# Antibody Fv variants against a Streptomyces Bro-N domain-containing protein

The starting design is an antibody Fv whose heavy chain (HC) and light chain (LC) both rest on a Bro-N domain-containing protein from Streptomyces, possibly a single domain of it. All structures and outcomes here are computed predictions about the interface, not measurements.

Target: MSSRPAPASQGRWPGRHRRATITVFYRSAPLRVRVDNGQVLWFVRDLGPAIGFRRPLTPGRAVPQILLTTTELWSAMTTAGFRPPCEFVAWAQDLPGRLA

Starting design: VH: QVQLQQSDAELVKPGASVKISCKASGYDFTLYSMHWAKQKPEQGLEWIGYIFPYNGITKYNEKFKGKATLTADKSSSTAYMQLNSLTSEDSAVYFCKRRDSRHWGQGTTLTVSS VL: DIQMTQSPASLSVSVGETVTITCRASENVGKYVAWYQQKQGKSPQLLVYAAYFRADGVPSRFSGSGSGTQYSLKINSLQSEDFGSYYCQHDKFYPYTFGGGTRLEIK

Predicted complex (target, then binder):
């Protein structure tokens, strides 16, 4: 169900279910996501090119890959004073159903 | 610019069925789920369900299972809601809306009259 | 089902006053909350999405806040065009229920 987390896996599958990173496109911009227990995890670095949400960089240091759930992403944007496009928010919130 | 154009008002007898359409334009119809809501004059808004035109997945408010059937035609960018076994309790304005809720259809008034 | 308890059900106020409308969700909805304004005979219009973000074209006197189970819409310095009905809705888990509405009237 795209709107509820799945129960914990009961897998007896050898090697377990793999949580692959997939690329989806918002308009023409690639965004990496991981689906975990019915939640989409966003690779936040990709949101800069896609919608202008850029995090401050420390000069001379690699920026860590930050994975956020959709709810955590909205909280981070709110804290940063960033207003994502309404269309992006709707597209993002529909993404679990799109991936099902 | 995005538009959701709904079919015209319907006046029908109890026991009949109707099919309300919602034609989308100005965006890729498959990018967002299409939602339906019911509004009676004094009872506020009720969410009926959605269809995701990308893959045809539907979800329904349990209250409307058996009453409403949601379909979509990708080739015409049109979502449909069929309402069955109509009674006076089904008299309402019905809206389609895109998931982002920025875009609502204009509403379709259904009157079920004996 | 998640219930959205919206209060007050109606409110009579004067132009220039500040209004707060609240919605309490029966369980955590994680900022998956929208607020709508509806004028008589019209479709609802989005004011706030994802609990906090004003839709394009919505005046800055409208603001959304909240987290978890408690969400609010605030209207500062109310204008004559703000009278009408207001609804919250969550879209975290289906059914995506609406609040019962708030009718905002001129005193």
């Amino acid at each position: 169900m795209s709107s509820r987390p799945a129960p914990a896996s009961q897998g007896r599958w050898p090697g377990r279910h793999r949580r692959a990173t997939i690329t989806v496109f918002y308009r023409s911009a690639p965004l990496r996501v991981r689906v975990d227990n019915g939640q989409v995890l966003w690779f936040v670095r990709d949101l800069g090119p896609a919608i202008g949400f850029r995090r401050p960089l420390t000069p001379g240091r690699a920026v860590p890959q930050i994975l956020l759930t959709t709810t955590e992403l909205w909280s981070a944007m709110t804290t940063a004073g960033f207003r994502p496009p309404c269309e992006f928010v709707a597209w993002a919130q529909d993404l679990p159903g799109r991936l099902a | 610019q995005v538009q959701l154009q709904q079919s015209d008002a319907e006046l029908v007898k109890p026991g009949a069925s109707v099919k309300i359409s919602c034609k989308a334009s100005g965006y890729d119809f498959t990018l967002y789920s299409m939602h339906w809501a019911k509004q009676k004059p004094e009872q506020g808004l009720e969410w009926i369900g959605y269809i995701f035109p990308y893959n045809g997945i539907t979800k329904y408010n349990e209250k409307f299972k058996g009453k409403a059937t949601l379909t979509a035609d990708k080739s015409s960018s049109t979502a449909y809601m069929q309402l069955n076994s109509l009674t006076s309790e089904d008299s309402a304005v019905y809206f389609c809306k895109r998931r982002d809720s920025r875009h609502w259809g204009q509403g379709t008034t259904l009157t079920v009259s004996s | 089902d998640i219930q959205m308890t919206q209060s007050p059900a109606s409110l009579s106020v004067s132009v220039g006053e500040t209004v707060t409308i609240t919605c309490r969700a029966s369980e955590n909805v994680g900022k998956y909350v929208a607020w709508y304004q509806q004028k008589q005979g019209k479709s609802p219009q989005l004011l706030v999405y994802a609990a906090y973000f004003r839709a394009d074209g919505v005046p800055s006197r409208f603001s959304g806040s909240g987290s978890g189970t408690q969400y609010s819409l605030k209207i500062n310095s109310l204008q004559s065009e703000d009278f009408g009905s207001y609804y919250c809705q969550h879209d975290k888990f289906y059914p995506y229920t609406f609040g019962g509405g708030t009718r905002l009237e001129i005193k």

Numbering is sequential along each chain, not by an antibody scheme. The HC lies mainly along target residues C86 to R98, with HC S33 and R99 converging on target D94. The LC covers the target helix carrying T71, W74 and T78, the loop from R83 to P85, and Q93. This design is the first lead, and each mutant is built on and compared with the current lead.

## 1. LC Y49->K

Framework residue LC Y49 packs against target P85, C86 and V89 and hydrogen-bonds to the backbone of P84 and C86. With lysine here, computed binding goes down sharply. No reliable pose emerges, probably because a flexible, charged chain cannot replace a ring on this largely nonpolar patch.

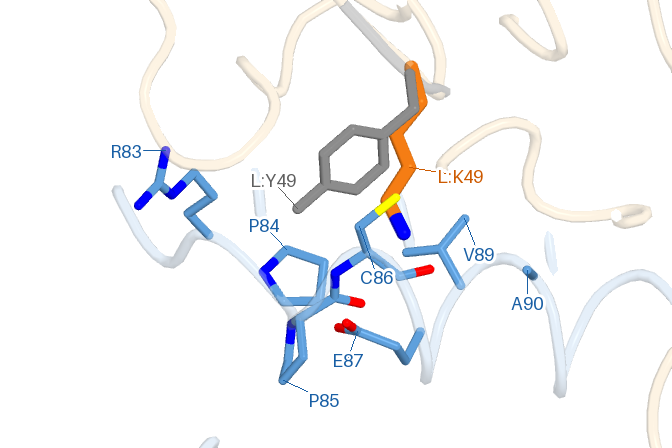
LC Y49->K overlaid on the earlier pose near target P84, P85, C86 and V89, with the old side chain gray, the new one orange and the target blue. Dashes in these pictures mark polar contacts in a single prediction; the discussion ignores those that don't recur across predictions.

## 2. HC R99->H

HC R99, in CDR-H3, lies against target A90, Q93 and D94 and forms a salt bridge with D94. The histidine mutant is expected to be a much weaker binder. Its placement is uncertain, but a shorter, mostly neutral side chain is unlikely to sustain the salt bridge.

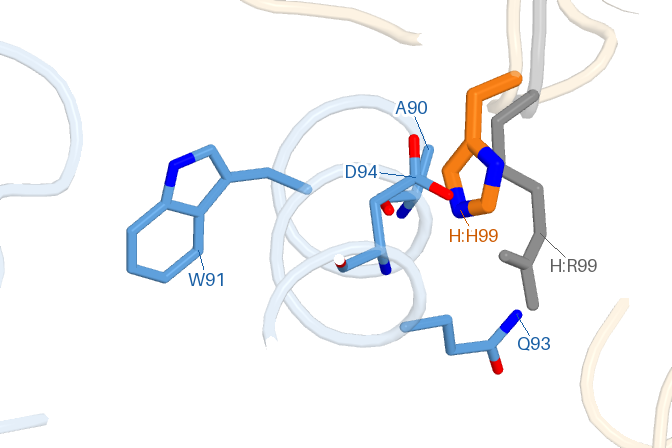
HC R99->H overlaid on the earlier pose near target A90, Q93 and D94.

## 3. LC Y49->R

Arginine replaces the tyrosine that covers target P85, C86 and V89. The replacement is computed to be strongly unfavorable. The complex again cannot be placed with confidence, suggesting that arginine's flat, charged tip is no substitute for the aromatic ring.

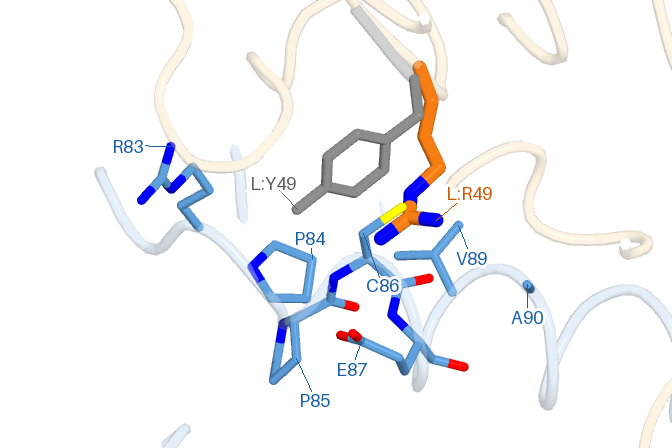
LC Y49->R overlaid on the earlier pose near target P84, P85, C86 and V89.

## 4. HC D100->W, LC G30->Q, LC F53->Q and LC Y96->H

HC D100 touches target C86 and A90, close to the like-charged E87. LC G30 makes a backbone hydrogen bond to target T71, LC F53 rests on W74, R83 and P84, and LC Y96 has no stable contact. Computed binding falls steeply. With no dependable pose, crowding by the tryptophan and loss of the phenylalanine ring are both plausible but unseparated causes.

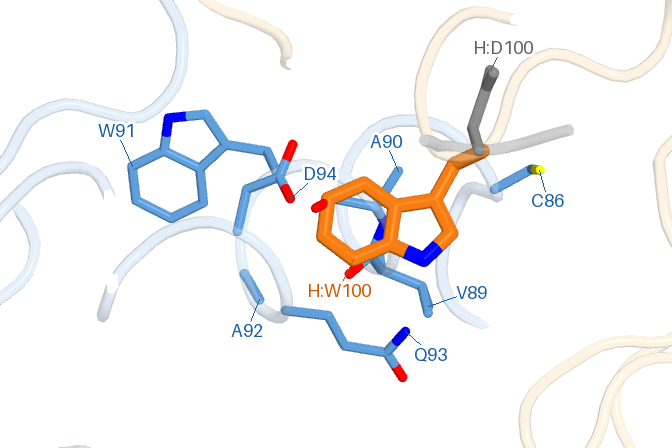
HC D100->W overlaid on the earlier pose near target C86, V89 and A90.

## 5. HC L31->D

HC L31, in CDR-H1, only grazes target W91, D94 and R98. Computed binding goes up substantially, and this mutant becomes the current lead. The aspartate forms a salt bridge with target R98, so the gain likely comes from trading a little-used hydrophobic group for a complementary charge. HC R99 also gains a hydrogen bond to the target Q93 backbone, while HC D100 leaves C86 and A90.

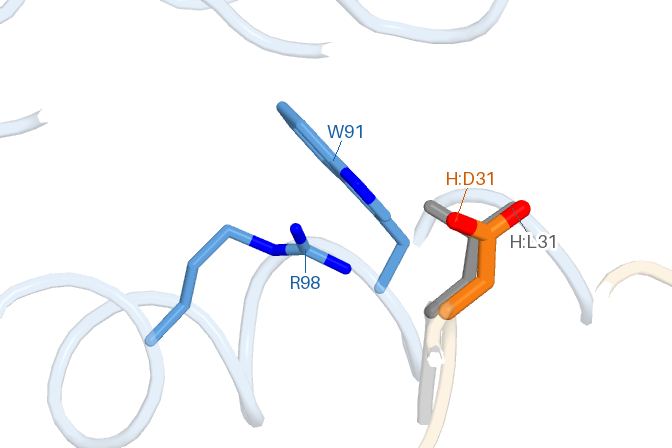
HC L31->D beside target W91 and R98.

## 6. HC Y32->F and LC Y52->T

HC Y32 packs against target A90 and W91 and hydrogen-bonds to the E87 backbone, while LC Y52 leans on target T78. The pair is computed to be favorable, and both replacements join the lead. HC F32 gives up the hydrogen bond but packs against target E87, A90 and W91. The small, polar LC T52 keeps its packing and adds a hydrogen bond to target T78. LC K31 also reaches target S75, and LC D91 regains a hydrogen bond to Q93. Either replacement could account for the gain.

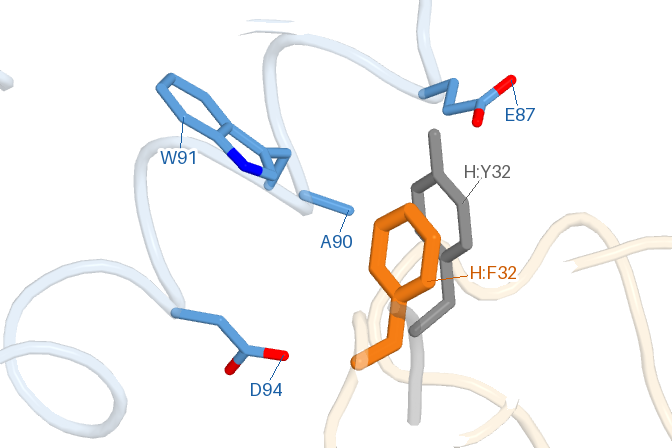
HC Y32->F beside target E87, A90 and W91.

## 7. HC F32->Y, HC R102->S, LC G30->L and LC Y94->H

HC F32 sits on target E87, A90 and W91, HC R102 touches C86, and LC G30 bonds through its backbone to T71. LC Y94 has no lasting contact. The mutant is expected to be a weaker binder. The tyrosine recovers its bond to target E87, but HC S102 and LC L30 scarcely reach their partners, and LC K31 and T52 lose packing on target S75 and T78. These losses may outweigh the restored bond.

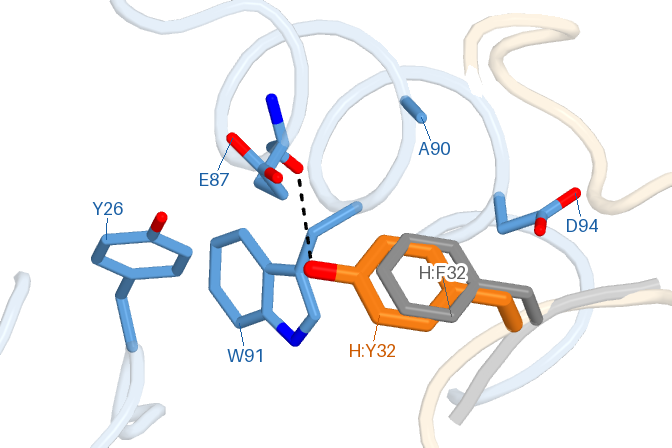
HC F32->Y beside target E87, A90 and W91.

## 8. LC Y32->F and LC F53->V

LC Y32 contacts target Q93, and LC F53 now spans target W74, M77, R83 and P84. Computed binding goes down. LC F32 keeps Q93 and adds target T70, whereas LC V53 retains only R83 and P84. Valine's failure to reach W74 and M77 is the likelier cause, though it is not tested alone.

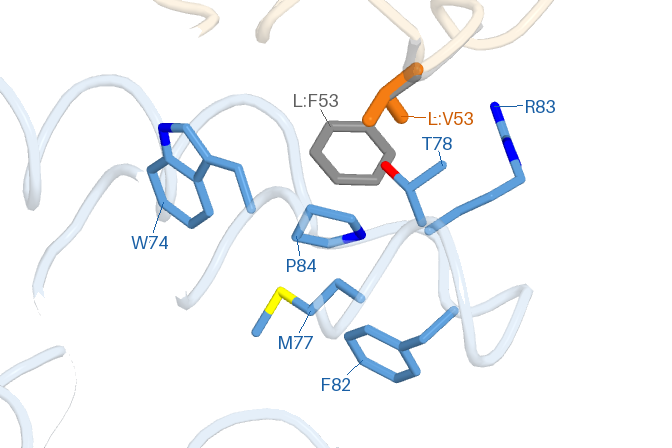
LC F53->V beside target W74, M77, R83 and P84.

## 9. HC S33->P and LC D56->N

HC S33 hydrogen-bonds to target D94 through both backbone and side chain, and LC D56 forms a salt bridge with target R83. This combination is computed to be highly unfavorable. Proline has neither an amide hydrogen nor a hydroxyl to offer D94, and the neutral asparagine loses R83. The pose shifts and HC F32 leaves target A90 and W91, possibly because polar anchors on both chains are gone.

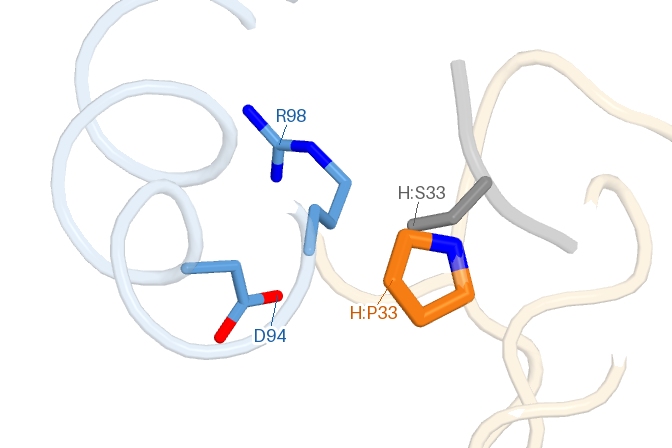
HC S33->P beside target D94 and R98.

## 10. LC K31->R and LC D91->E

LC K31 rests on target S75, and LC D91 hydrogen-bonds to target Q93. Both replacements keep the charge while enlarging the side chain. The mutant is expected to bind far more weakly. No trustworthy pose is available to explain why.

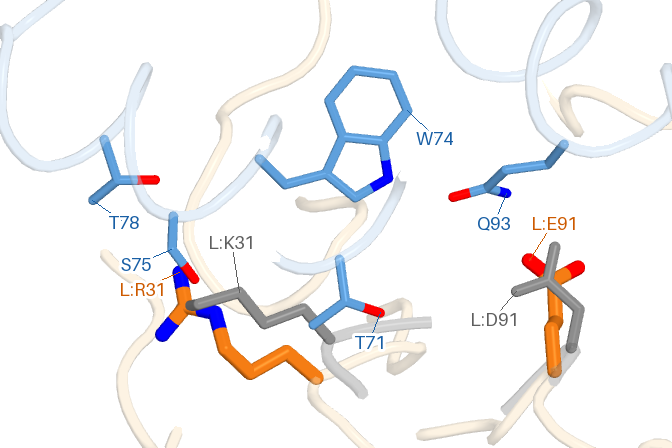
LC K31->R and D91->E overlaid on the earlier pose near target W74, S75, T78 and Q93.

## 11. LC K31->R

The CDR-L1 lysine beside target S75 is now replaced on its own. Computed binding drops sharply, again without a settled pose. Arginine here is therefore enough to disrupt this lead, for reasons the contacts do not show, and the effect of LC D91->E remains unknown.

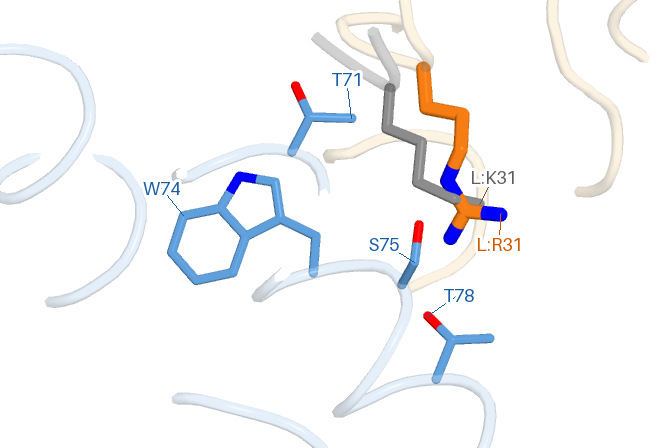
LC K31->R overlaid on the earlier pose near target T71, W74, S75 and T78.

## 12. HC R99->T and LC F93->E

HC R99 supplies the salt bridge to target D94, while LC F93 has no persistent contact in the current lead. Together the replacements are computed to be very unfavorable. HC T99 still packs against target A90, Q93 and D94 but offers only a hydrogen bond, and LC E93 makes no stable contact. As with histidine, losing the positive charge at HC 99 is the probable cause.

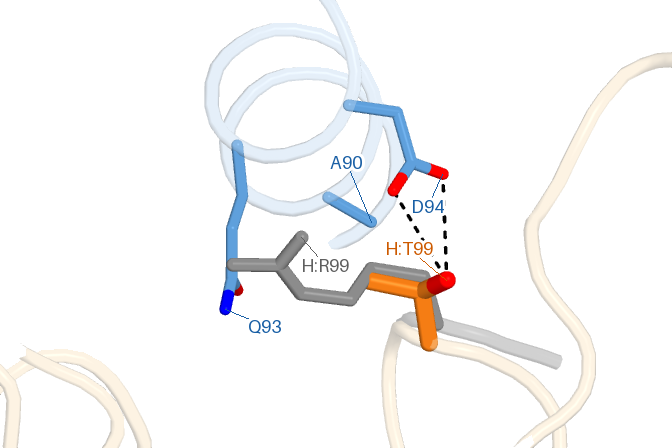
HC R99->T beside target A90, Q93 and D94.

## 13. HC N55->G and LC Y94->F

HC N55, in CDR-H2, hydrogen-bonds to the backbone of target G97, and LC Y94 makes no regular contact. Computed binding goes down markedly. Neither new residue holds the target, HC F32 loses target A90 and W91, and HC S33 loses its backbone bond to D94. Removing the asparagine may loosen this edge, and a new salt bridge from HC R102 to target E87 does not compensate.

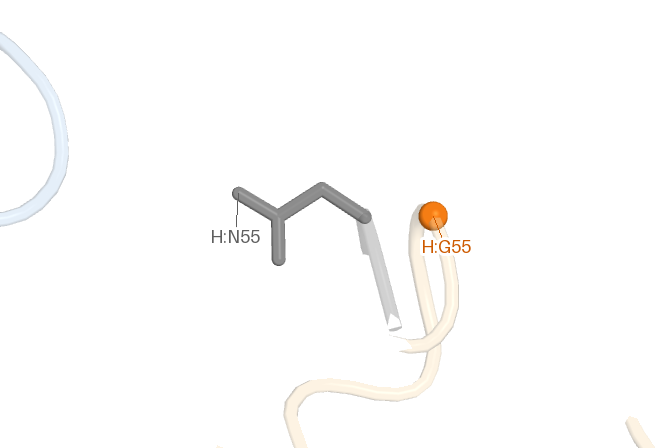
HC N55->G, with the old binder overlaid on the new pose and no target residue near enough to draw.

## 14. LC Y49->D and LC Y94->L

LC Y49 covers target P85, C86 and V89, whereas LC Y94 lacks a steady partner. A much weaker binder is expected. The pose is unresolved, as with lysine and arginine at LC 49, which suggests that this patch suits neither charge, although LC Y94->L may contribute.

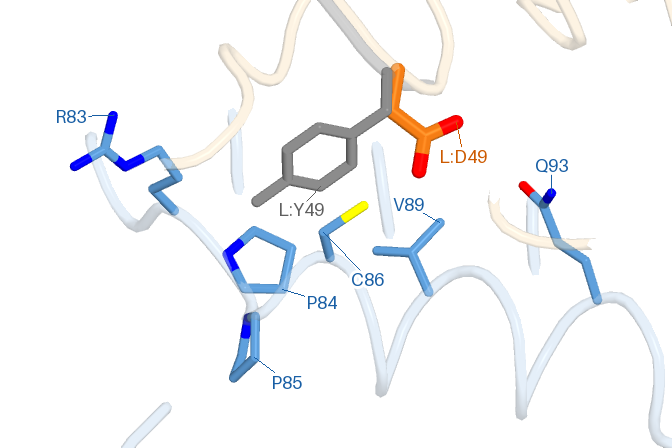
LC Y49->D overlaid on the earlier pose near target P84, P85, C86 and V89.

## 15. LC F93->Y

This replacement adds a hydroxyl to a CDR-L3 ring that does not consistently touch the target. Computed binding is essentially unchanged, and the lead stays as it is. The tyrosine finds no stable partner either, which fits a peripheral position, though LC K31 picks up target W74.

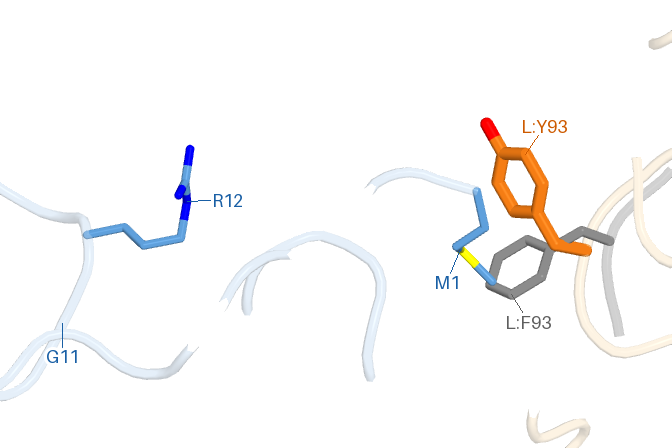
LC F93->Y with target M1, G11 and R12.

## 16. LC G30->M and LC F93->Y

LC G30 bonds through its backbone to target T71, and LC F93 has no firm contact. The pair is computed to be unfavorable. LC M30 packs against T71 without the hydrogen bond, LC A50 and F53 lose target W74, and LC K31 loses S75. Because LC F93->Y alone is neutral, methionine is the likely cause, perhaps by holding the LC off the helix.

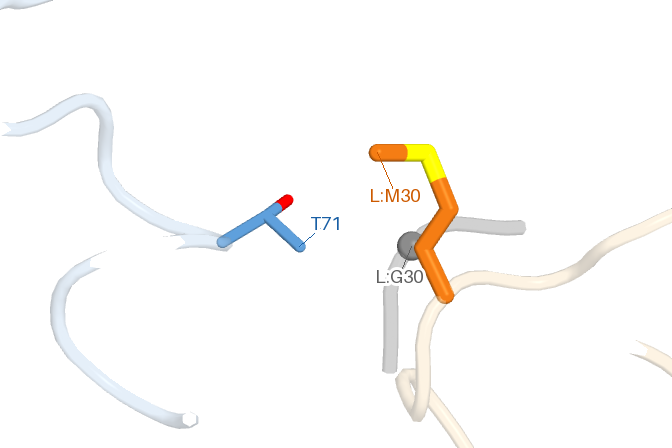
LC G30->M beside target T71.

## 17. HC F32->I, HC S33->V, LC A50->P and LC F93->L

HC F32 packs against target E87, A90 and W91, HC S33 bonds to D94, and LC A50 touches W74. LC F93 has no fixed partner. Computed binding declines steeply. No credible pose results, so the loss of the HC ring, the loss of the serine hydroxyl and possible strain from proline cannot be told apart.

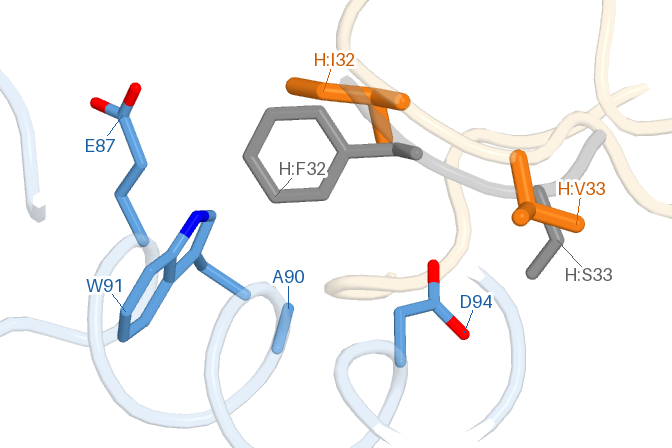
HC F32->I and S33->V overlaid on the earlier pose near target E87, A90, W91 and D94.

## 18. LC K31->R, LC V33->L, LC R54->L and LC Y96->H

LC K31 touches target S75, LC R54 makes a backbone hydrogen bond to target R83, and LC V33 and Y96 have no stable contacts. This mutant is expected to be a stronger binder, and all its replacements are kept. In a shifted pose, LC R31 packs against target T71, W74 and S75 and hydrogen-bonds to T78, while LC L54 preserves the backbone bond. LC F53 gains target T78, and HC R102 forms a salt bridge with E87. HC F32 loses target A90 and W91, and HC S33 its backbone bond to D94.

Since LC K31->R alone is strongly unfavorable, the accompanying replacements presumably allow a pose that accommodates it. Their individual roles are unresolved.

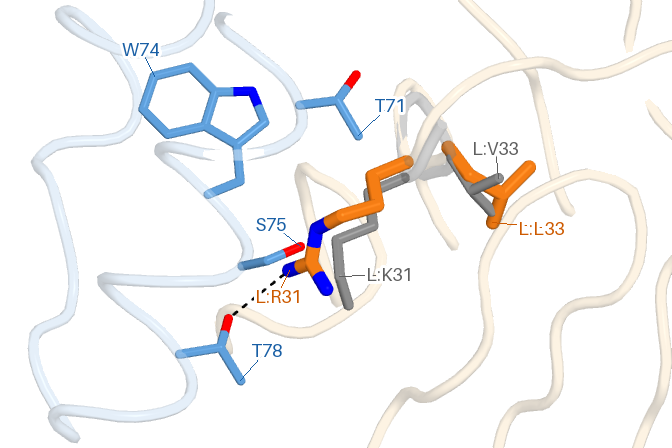
LC K31->R and V33->L with target T71, W74, S75 and T78.

## The final design

Mutant 18 is the best design overall, with a confidently modelled interface and computed binding far above the start. It carries HC L31->D and Y32->F, together with LC K31->R, V33->L, Y52->T, R54->L and Y96->H.

Final design: VH: QVQLQQSDAELVKPGASVKISCKASGYDFTDFSMHWAKQKPEQGLEWIGYIFPYNGITKYNEKFKGKATLTADKSSSTAYMQLNSLTSEDSAVYFCKRRDSRHWGQGTTLTVSS VL: DIQMTQSPASLSVSVGETVTITCRASENVGRYLAWYQQKQGKSPQLLVYAATFLADGVPSRFSGSGSGTQYSLKINSLQSEDFGSYYCQHDKFYPHTFGGGTRLEIK

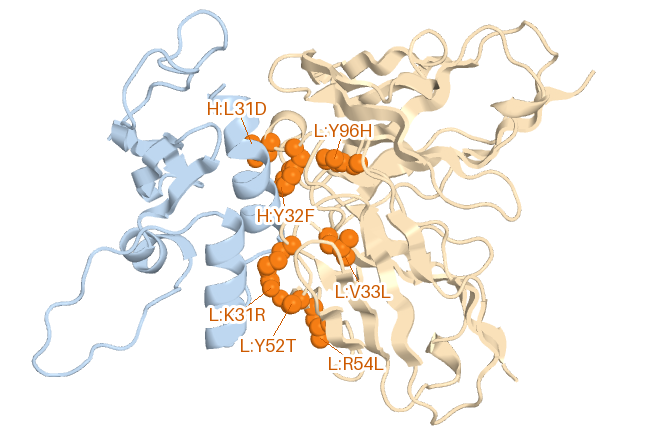
The whole final complex, with the target pale blue, the binder pale orange and side chains that differ from the start as orange spheres.

## What the predictions favor for this target

The predictions favor aromatic rings on the target's nonpolar patches: tyrosine at LC 49 over P85, C86 and V89, and phenylalanine at LC 53 over W74, M77 and P84. Complementary charges flank these, with HC R99 at target D94, LC D56 at R83 and, in the final pose, HC R102 at E87. Along the target helix from T71 to T78, the favored design has glycine at LC 30 and a small hydrogen-bonding threonine at LC 52. Arginine at LC 31 suits this helix only alongside other replacements.

An acid at HC 31 facing target R98 gives the largest predicted gain, and mutants that remove HC S33 or N55 fare poorly. These contacts matter in the earlier pose, however, and are not among those of the final interface.

The predictions argue against charge at LC 49, loss of charge at HC 99, bulk at LC 30 and a small side chain at LC 53, although the last two rest on combined replacements.